# Editing a minibinder against Shewanella structural protein P5

The target was structural protein P5 from Shewanella.

Target sequence: MTQKKPTTKPYEQAGGSPIPRGIANNNPLNIRENAQVDYDWNGEHAQDLDASFEEFTTPFWGIRAAARIMRNYDRKYGFNTIETIINRWAPPEDDNHTENYIAFVANKAGVHPQSTLSAADYPKVVAAMIHFENGYNPYDQATIEQAVIAGLE

Starting binder sequence: MLSEAEEALYRLFERMAEVYFEAGLLDLNFVTRRFMQATGEEDEERARREAKRILERYKREKSQ

Here is the predicted structure of the unmutated complex.
């Protein structure tokens, strides 16, 4: 009798390097099930597959979802700086090191944490956040730009 | 003495630790949790030992 162990791991372990769970789930910014997300961003299926983290079918949809959340931060609360976005994304009340995160992203993106983000700044900020969340950014600039543009629309 | 799989996991954690260290994050509990979350490692004591070893290594390299 061969009973497969349930393998829920998004990682590859057969002689290859493991990849971070966020990358494997196409959710590189680690969007959580109960984030303060506007429910109208359900363009790709966003079923509750995991009480911890969302899963997307492609990187485009996962990055677009993150950008859509940031667009909603701006539209609903006026949060349009690295500082305000990350304070909402990873609040210090949730045991995050939010000030360190802000400083890393600002440095990597080349954008002051209190500067109002232009449309051209968002892909750089998103790329820096992907880098922080996963230890690296595996996506090319065009992929991030296309998904962010779609999410900000 | 480390297997190929263990070395690959160690290198992934080193990439993540470098980011956290660059960001000034020396909180061992935080780094351990981030490593376990990203890799699926379930053995917290093992993850903590690896995180501590890597953080101490980066501290020494930074102080040179």
């Amino acid at each position: 009798m061969t009973q497969k162990k349930p393998t829920t791991k998004p990682y590859e372990q057969a002689g290859g390097s493991p990849i971070p769970r966020g990358i494997a789930n196409n959710n590189p910014l680690n969007i959580r099930e109960n984030a303060q997300v506007d429910y109208d961003w359900n363009g790709e299926h966003a079923q509750d597959l995991d009480a911890s983290f969302e899963e997307f079918t492609t990187p485009f949809w996962g990055i677009r979802a993150a950008a859509r959340i940031m667009r909603n931060y701006d539209r609903k609360y006026g949060f349009n700086t690295i500082e305000t976005i990350i304070n909402r994304w990873a609040p210090p009340e949730d045991d995050n090191h939010t000030e360190n995160y802000i400083a890393f992203v600002a440095n990597k993106a080349g954008v002051h944490p209190q500067s109002t983000l232009s449309a051209a700044d968002y892909p750089k900020v998103v790329a820096a956040m992907i880098h922080f969340e996963n230890g690296y950014n595996p996506y090319d600039q065009a992929t991030i730009e296309q998904a962010v543009i779609a999410g900000l629309e | 003495m480390l297997s190929e799989a263990e070395e690959a996991l160690y290198r992934l954690f080193e990439r993540m630790a470098e980011v956290y260290f660059e960001a000034g994050l020396l909180d061992l509990n935080f780094v351990t949790r981030r490593f376990m979350q990203a890799t699926g490692e379930e053995d917290e004591e093992r993850a903590r030992r690896e995180a501590k070893r890597i953080l101490e290594r980066y501290k020494r390299e930074k102080s040179q």

Nothing was tested at the bench, so all the structures and effects on binding described here are computed predictions.

## Trial 1: Asp27→Leu

The edit Asp27→Leu fell in the loop between the binder's first and second helices, where the aspartate lay against the target's His97 and hydrogen-bonded to it.

The variant scored far below the starting design and could not be placed reliably on the target. Leucine is close to aspartate in size, but its side chain cannot form hydrogen bonds, so losing the polar link to His97 was a likely cause.

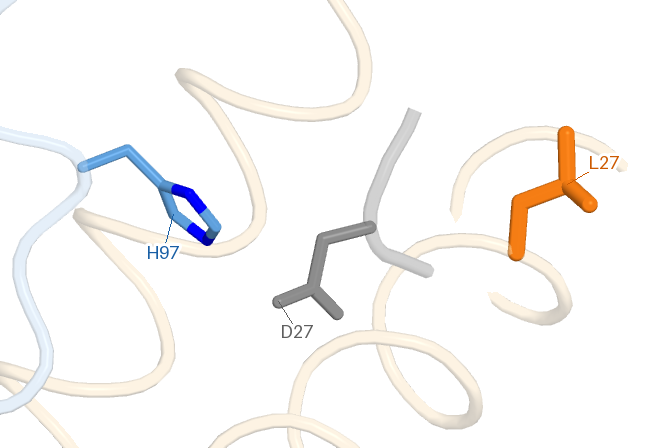
Binder Asp27→Leu laid onto the earlier design's pose beside target His97, with the old side chain in gray, the new one in orange and the target residue in blue. Here and below, any dashes link polar atoms that lie close in one sampled model; the text follows the consensus of the predictions, so the two can differ.

## Trial 2: Thr39→Leu

Thr39→Leu changed a residue in the binder's second helix that had no consistent contact with the target.

This scored far below the starting design, and the binding arrangement became uncertain. The contacts did not explain the drop, although there may have been too little room for a longer side chain.

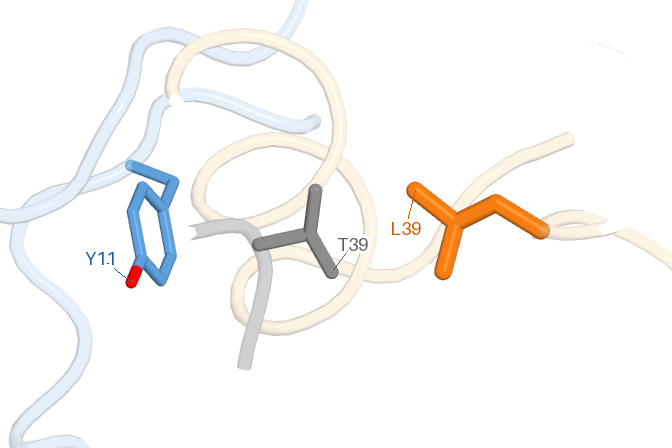
Binder Thr39→Leu overlaid on the earlier pose, near target Tyr11.

## Trial 3: Gln37→Ile/Ser63→Ala

This trial combined Gln37→Ile/Ser63→Ala. The binder's Gln37, in the second helix, rested against target Phe53, while its Ser63, in the third helix, made no lasting target contact.

The pair scored above the starting design, and both edits were carried forward. Ile37 touched target Asn30 as well as Phe53, and Ala63 stayed out of the interface. Elsewhere, binder Tyr20 gained a hydrogen bond to the backbone of target Phe132, binder Phe30 met that same residue, and binder Thr39 reached target Tyr11. Binder Asp27 stopped leaning on target His97 but kept its hydrogen bond.

A nonpolar isoleucine plausibly suited the aromatic ring better than glutamine did, but neither edit was tried alone, so the gain belonged to the pair.

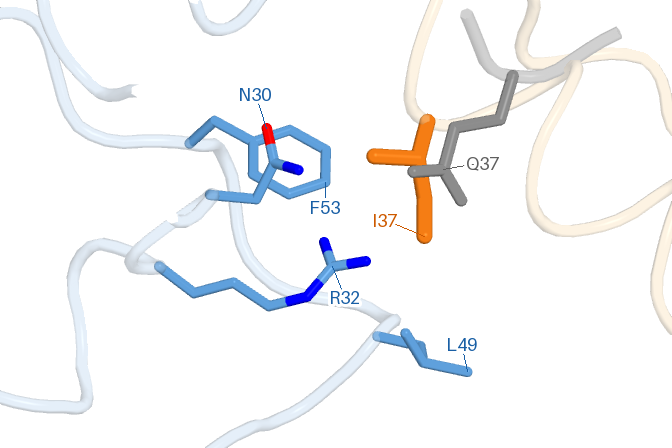
Binder Gln37→Ile with target Asn30, Arg32, Leu49 and Phe53.

## Trial 4: Leu12→Gln

In the binder's first helix, Leu12→Gln replaced a side chain that nestled against the target's Pro18, Ile19 and Pro20.

It scored below the best design so far. Gln12 retained only Pro20 from that patch and added a hydrogen bond to the backbone of target Asn134. Binder Glu22 picked up target Phe104, while binder Ile37 lost target Asn30. The new hydrogen bond apparently did not repay the loss of nonpolar contact with the proline-rich loop.

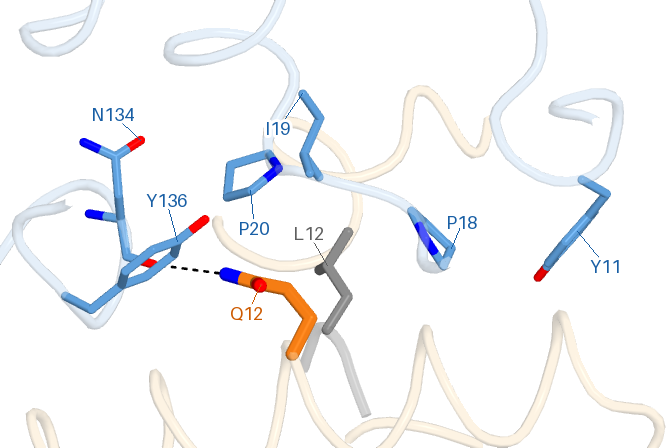
Binder Leu12→Gln with target residues including Pro18, Ile19, Pro20 and Asn134.

## Trial 5: Ala38→Lys

The binder's Ala38, in the second helix, formed a backbone-to-backbone hydrogen bond with target Arg21. Ala38→Lys gave it a long, positively charged side chain.

The result scored far below the best design so far, with no dependable bound structure. A bond between backbones brings the chains close together, so lysine probably lacked room. Its charge near Arg21 may have added to the problem.

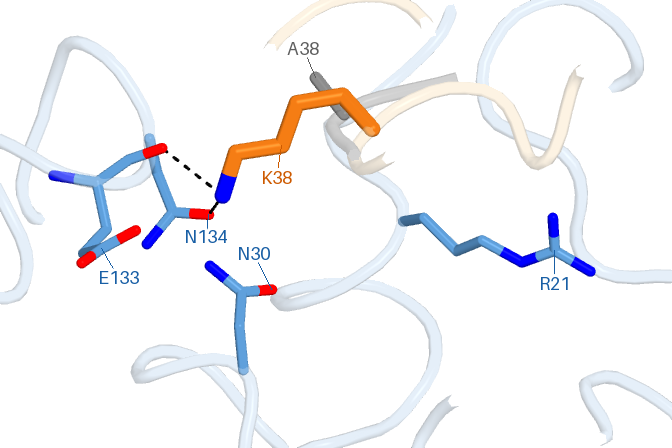
Binder Ala38→Lys with target Arg21, Asn30, Glu133 and Asn134.

## Trial 6: Ala23→Leu

Ala23→Leu enlarged a residue near the end of the binder's first helix. The alanine touched target Phe104 and hydrogen-bonded through its backbone to target Asn100.

This variant scored about level with the best design so far and was not kept. Leu23 still met Phe104, but the bond to Asn100 disappeared. Binder Thr39 also lost target Tyr11, and binder Arg33 came near the similarly charged target Arg32. The site seemed to accept extra bulk without any net benefit.

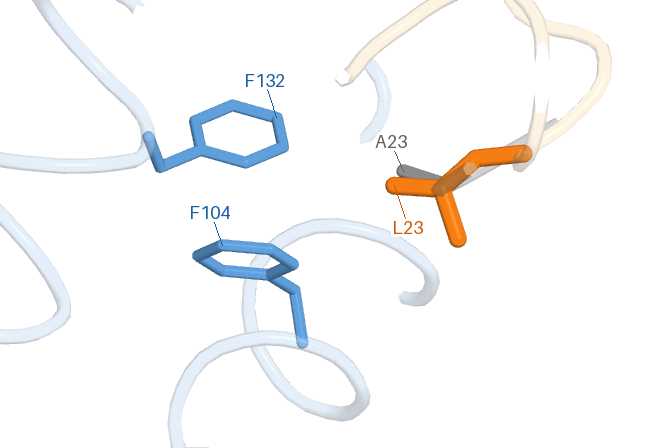
Binder Ala23→Leu beside target Phe104 and Phe132.

## Trial 7: Leu25→Lys

Leu25→Lys altered the binder's loop, where the leucine lay against target His97, Asn100 and Phe132.

The lysine variant scored far below the best design so far, and its position on the target was unresolved. One plausible reason was the cost of bringing a charged amine, which prefers water, up against the histidine and phenylalanine rings.

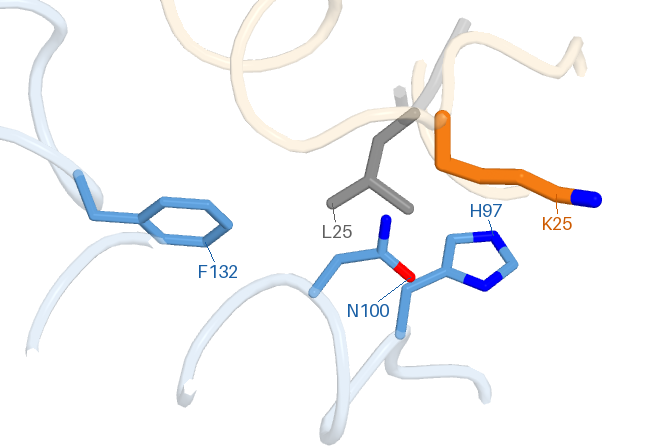
Binder Leu25→Lys with target His97, Asn100 and Phe132.

## Trial 8: Arg15→Pro

The edit Arg15→Pro put a proline into the binder's first helix, replacing an arginine that leaned on target Tyr136.

It scored above the best design so far and was carried forward. Pro15 kept the Tyr136 contact and also touched target Gly135. Proline often disrupts helices because it lacks a backbone NH, but here its compact ring may have fitted closely against the target's loop, where glycine leaves the backbone exposed. Removing a flexible, charged side chain could also have helped.

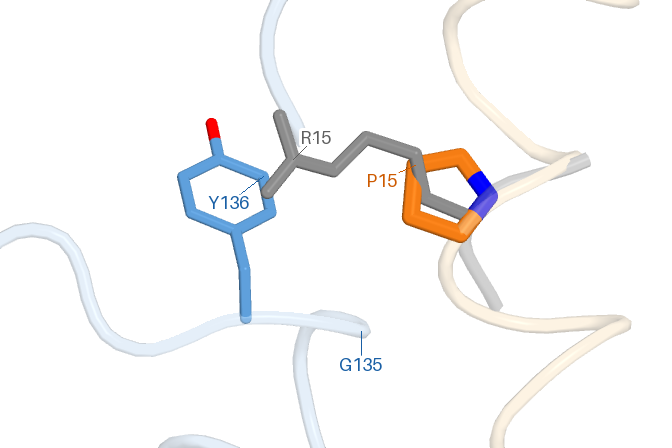
Binder Arg15→Pro next to target Gly135 and Tyr136.

## Trial 9: Ala38→Leu

Ala38→Leu placed a larger nonpolar side chain at the binder position whose backbone bonded to that of target Arg21.

This scored far below the best design so far. The backbone bond survived, Leu38 touched target Pro20, and binder Met16 reached target Glu133. However, target Phe132 lost both its hydrogen bond from binder Tyr20 and its contact with binder Phe30. The added bulk probably shifted the binder, suggesting that size was a problem here even without lysine's charge.

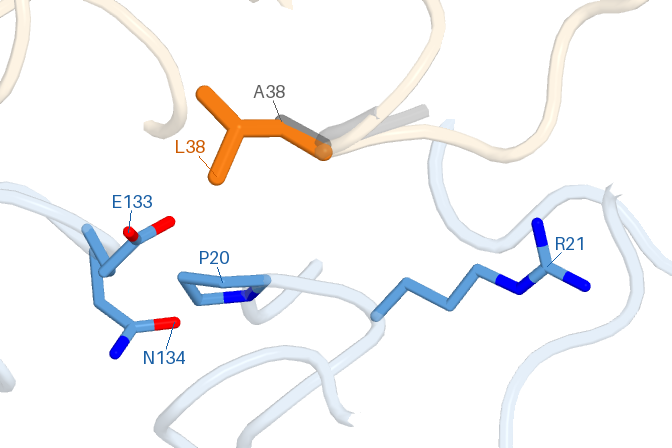
Binder Ala38→Leu with target Pro20, Arg21, Glu133 and Asn134.

## Trial 10: Met36→Glu

Met36→Glu introduced a negative charge into the binder's second helix, at a residue with no persistent target contact.

The design scored far below the best design so far and gave no trustworthy complex. Interface contacts offered no explanation. The methionine may have supported the binder's own core, where a carboxylate would be costly to bury.

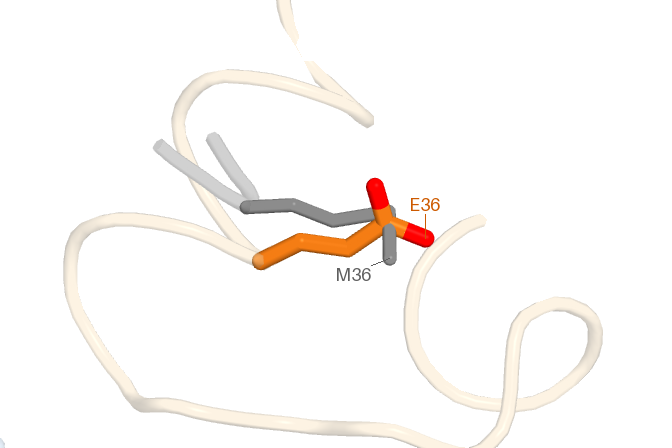
Binder Met36→Glu overlaid on the earlier pose, with no target residue near enough to draw.

## Trial 11: Asp27→Ser/Arg34→Glu

Asp27→Ser/Arg34→Glu changed two charged binder residues. Asp27 hydrogen-bonded to target His97, and Arg34, in the second helix, formed a salt bridge with target Glu133.

Together they scored far below the best design so far, leaving the binder's placement in doubt. Glu34 would have set a negative charge opposite another, and serine may have been too short to reach the histidine. Either edit, or both, could have caused the drop.

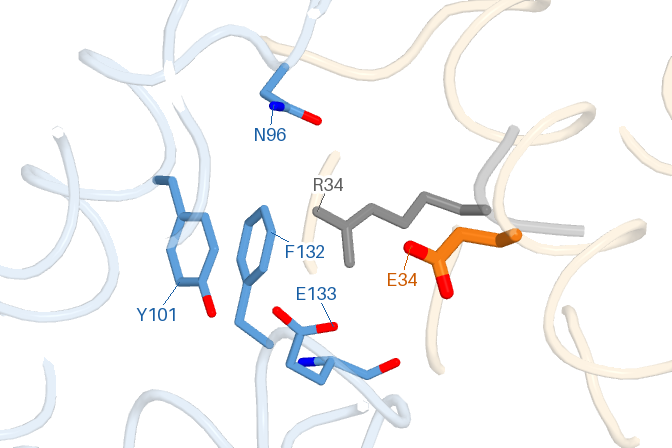
Binder Arg34→Glu overlaid on the earlier pose, with target Asn96, Tyr101, Phe132 and Glu133.

## Trial 12: Leu12→Ser/Arg33→Tyr

The edits here were Leu12→Ser/Arg33→Tyr. Binder Leu12 now touched target Pro10, Pro18 and Ile19, while binder Arg33, in the second helix, hydrogen-bonded to the backbone of target Asp94.

The combination scored far below the best design so far, and no clear binding mode emerged. Serine would have covered little of the nonpolar patch, and tyrosine might not have reproduced arginine's hydrogen bond. Their separate effects could not be told apart.

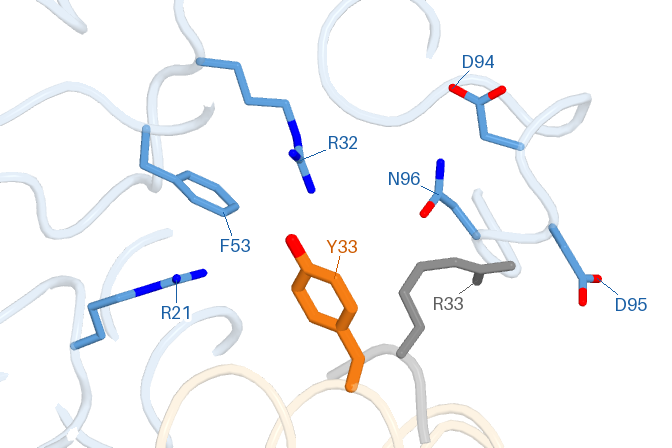
Binder Arg33→Tyr overlaid on the earlier pose, with target residues including Arg32, Phe53, Asp94 and Asn96.

## Trial 13: Leu12→Asp

Leu12→Asp changed only the binder leucine that sat against target Pro10, Pro18 and Ile19.

Aspartate scored far below the best design so far, with a complex too uncertain for its contacts to be read. As with glutamine, a polar group seemed poorly matched to these hydrocarbon side chains, and a full charge would be harder still to strip of water.

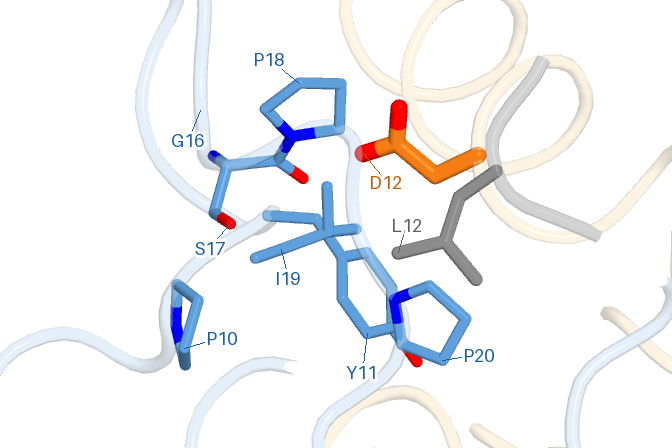
Binder Leu12→Asp with target residues including Pro10, Pro18, Ile19 and Pro20.

## Trial 14: Met16→Leu

In the binder's first helix, Met16→Leu exchanged one nonpolar side chain for another. The methionine rested on target Asn134 and Gly135.

The two designs scored about the same, and methionine stayed. Leu16 touched the same residues, although binder Tyr20 lost its hydrogen bond to the backbone of target Phe132. Either side chain appeared able to cover this stretch of the target.

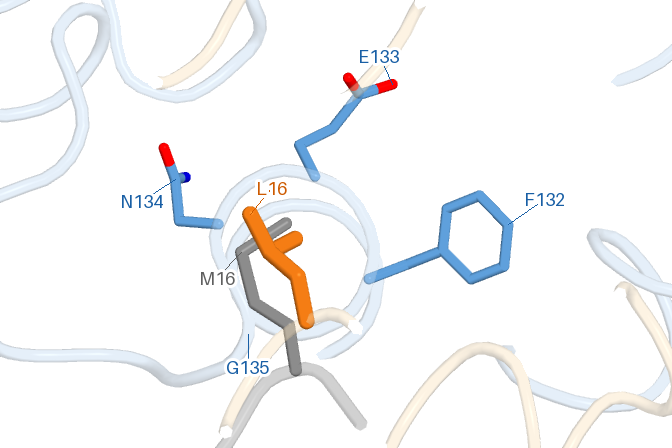
Binder Met16→Leu with target Phe132, Glu133, Asn134 and Gly135.

## Trial 15: Leu12→Phe

Leu12→Phe brought an aromatic ring to the binder position that contacted target Pro10, Pro18 and Ile19.

It scored on a par with the best design so far and was not adopted. Phe12 lay against target Pro18, Ile19 and Pro20. Binder Arg33 gained contact with target Leu49, while binder Ala8 lost target Pro18. Set beside the polar replacements, this suggested that nonpolar character mattered more at position 12 than exact shape.

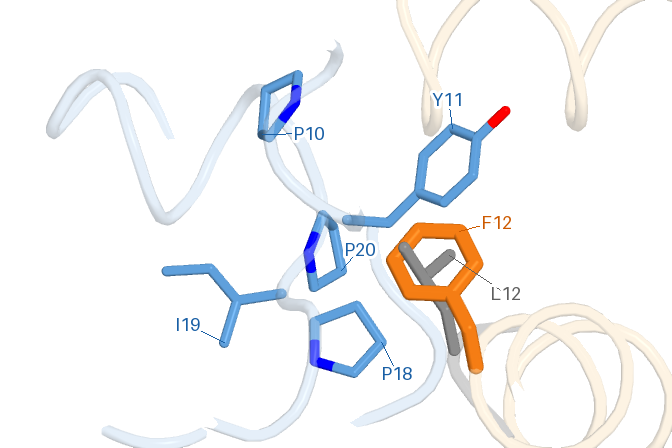
Binder Leu12→Phe with target Pro10, Tyr11, Pro18, Ile19 and Pro20.

## Trial 16: Ala38→Tyr

With Ala38→Tyr, a phenol-bearing side chain replaced the methyl group of the binder residue that shared a backbone hydrogen bond with target Arg21.

The variant scored far below the best design so far. Tyr38 touched target Pro20 and Asn134 and hydrogen-bonded to the latter's backbone. The Arg21 bond was gone, however, as was the bond from binder Tyr20 to target Phe132. Charged, aliphatic and aromatic replacements had all fared badly, pointing to limited space as the shared cause.

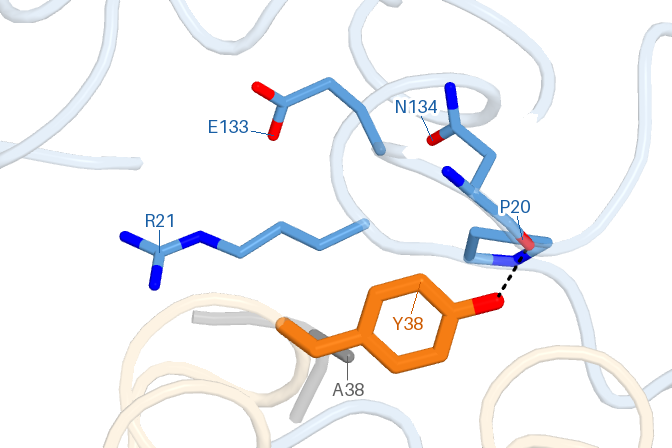
Binder Ala38→Tyr with target Pro20, Arg21, Glu133 and Asn134.

## Trial 17: Arg34→Lys

Arg34→Lys swapped the basic side chain with which the binder formed a salt bridge to target Glu133.

Lysine scored roughly even with the best design so far, so arginine remained. Lys34 preserved the salt bridge, and binder Arg33 gained a hydrogen bond to target Asn96. The positive charge seemed to count for more than the group carrying it.

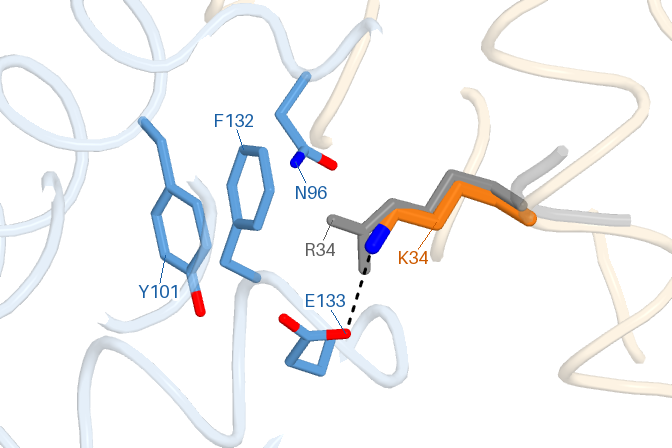
Binder Arg34→Lys with target Asn96, Tyr101, Phe132 and Glu133.

## Trial 18: Asp27→Ile

Asp27→Ile put a branched, nonpolar residue in the binder's loop, in place of the aspartate that hydrogen-bonded to target His97.

It scored far below the best design so far and had no convincing placement on the target. This echoed the leucine result and supported a role for the hydrogen bond, though aspartate may also have helped shape the loop.

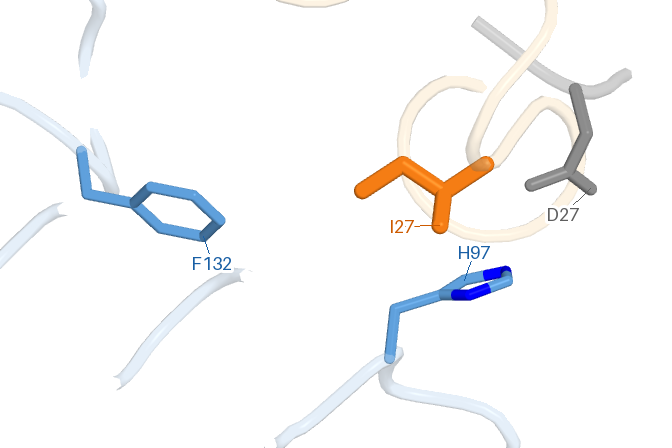
Binder Asp27→Ile overlaid on the earlier pose, near target His97 and Phe132.

## Trial 19: Leu25→Ala

Leu25→Ala shortened the binder loop residue that contacted target His97, Asn100 and Phe132.

The alanine variant scored above the best design so far and was kept. Ala25 touched only His97, so the contacts did not account for the gain. A small, neutral residue may have let the loop settle more comfortably, which would also fit the poor result with the long, charged lysine.

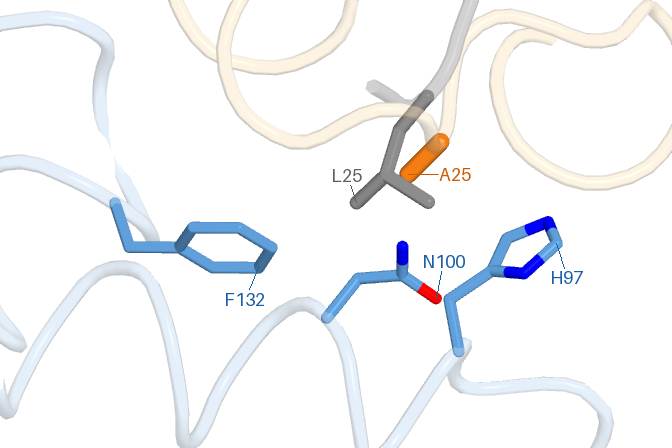
Binder Leu25→Ala with target His97, Asn100 and Phe132.

## The final design

The best design overall came from trial 19 and carried Arg15→Pro/Leu25→Ala/Gln37→Ile/Ser63→Ala. It scored far above the starting design, and its interface was predicted with confidence.

Final binder sequence: MLSEAEEALYRLFEPMAEVYFEAGALDLNFVTRRFMIATGEEDEERARREAKRILERYKREKAQ

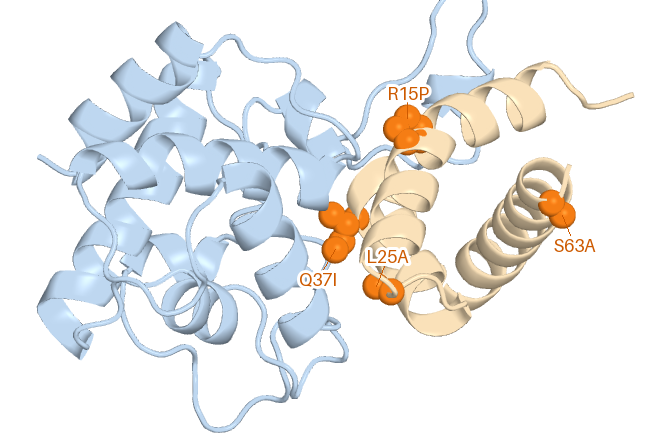
The whole final complex, with the target in pale blue, the binder in pale orange and the side chains that differ from the start as orange spheres.

## What this target wants from a binder

Along the binder's first helix, the predictions favored a largely nonpolar face. Position 12 needed a substantial hydrophobic side chain, leucine or phenylalanine, against target Pro18 and Ile19. Near target Gly135, proline was preferred to arginine at binder position 15, and methionine or leucine served at 16. Binder Val19, Tyr20 and Ala23 covered the aromatic patch formed by target Phe104 and Phe132, although the first two were never edited.

In the binder's loop, the predictions favored a small alanine at 25 and a hydrogen-bonding aspartate at 27, both facing target His97. In the second helix, they favored a positive charge at 34 for target Glu133 and alanine at 38, where the backbone met target Arg21. Isoleucine at 37 appeared to suit target Phe53, but it was introduced only together with Ser63→Ala.

The changes to avoid, as far as predicted binding went, were polar residues at binder position 12, lysine at 25, nonpolar replacements at 27, bulk at 38 and probably a negative charge at 34. Met36→Glu and Thr39→Leu were also strongly disfavored, so a binder residue with no lasting target contact was not necessarily free to change.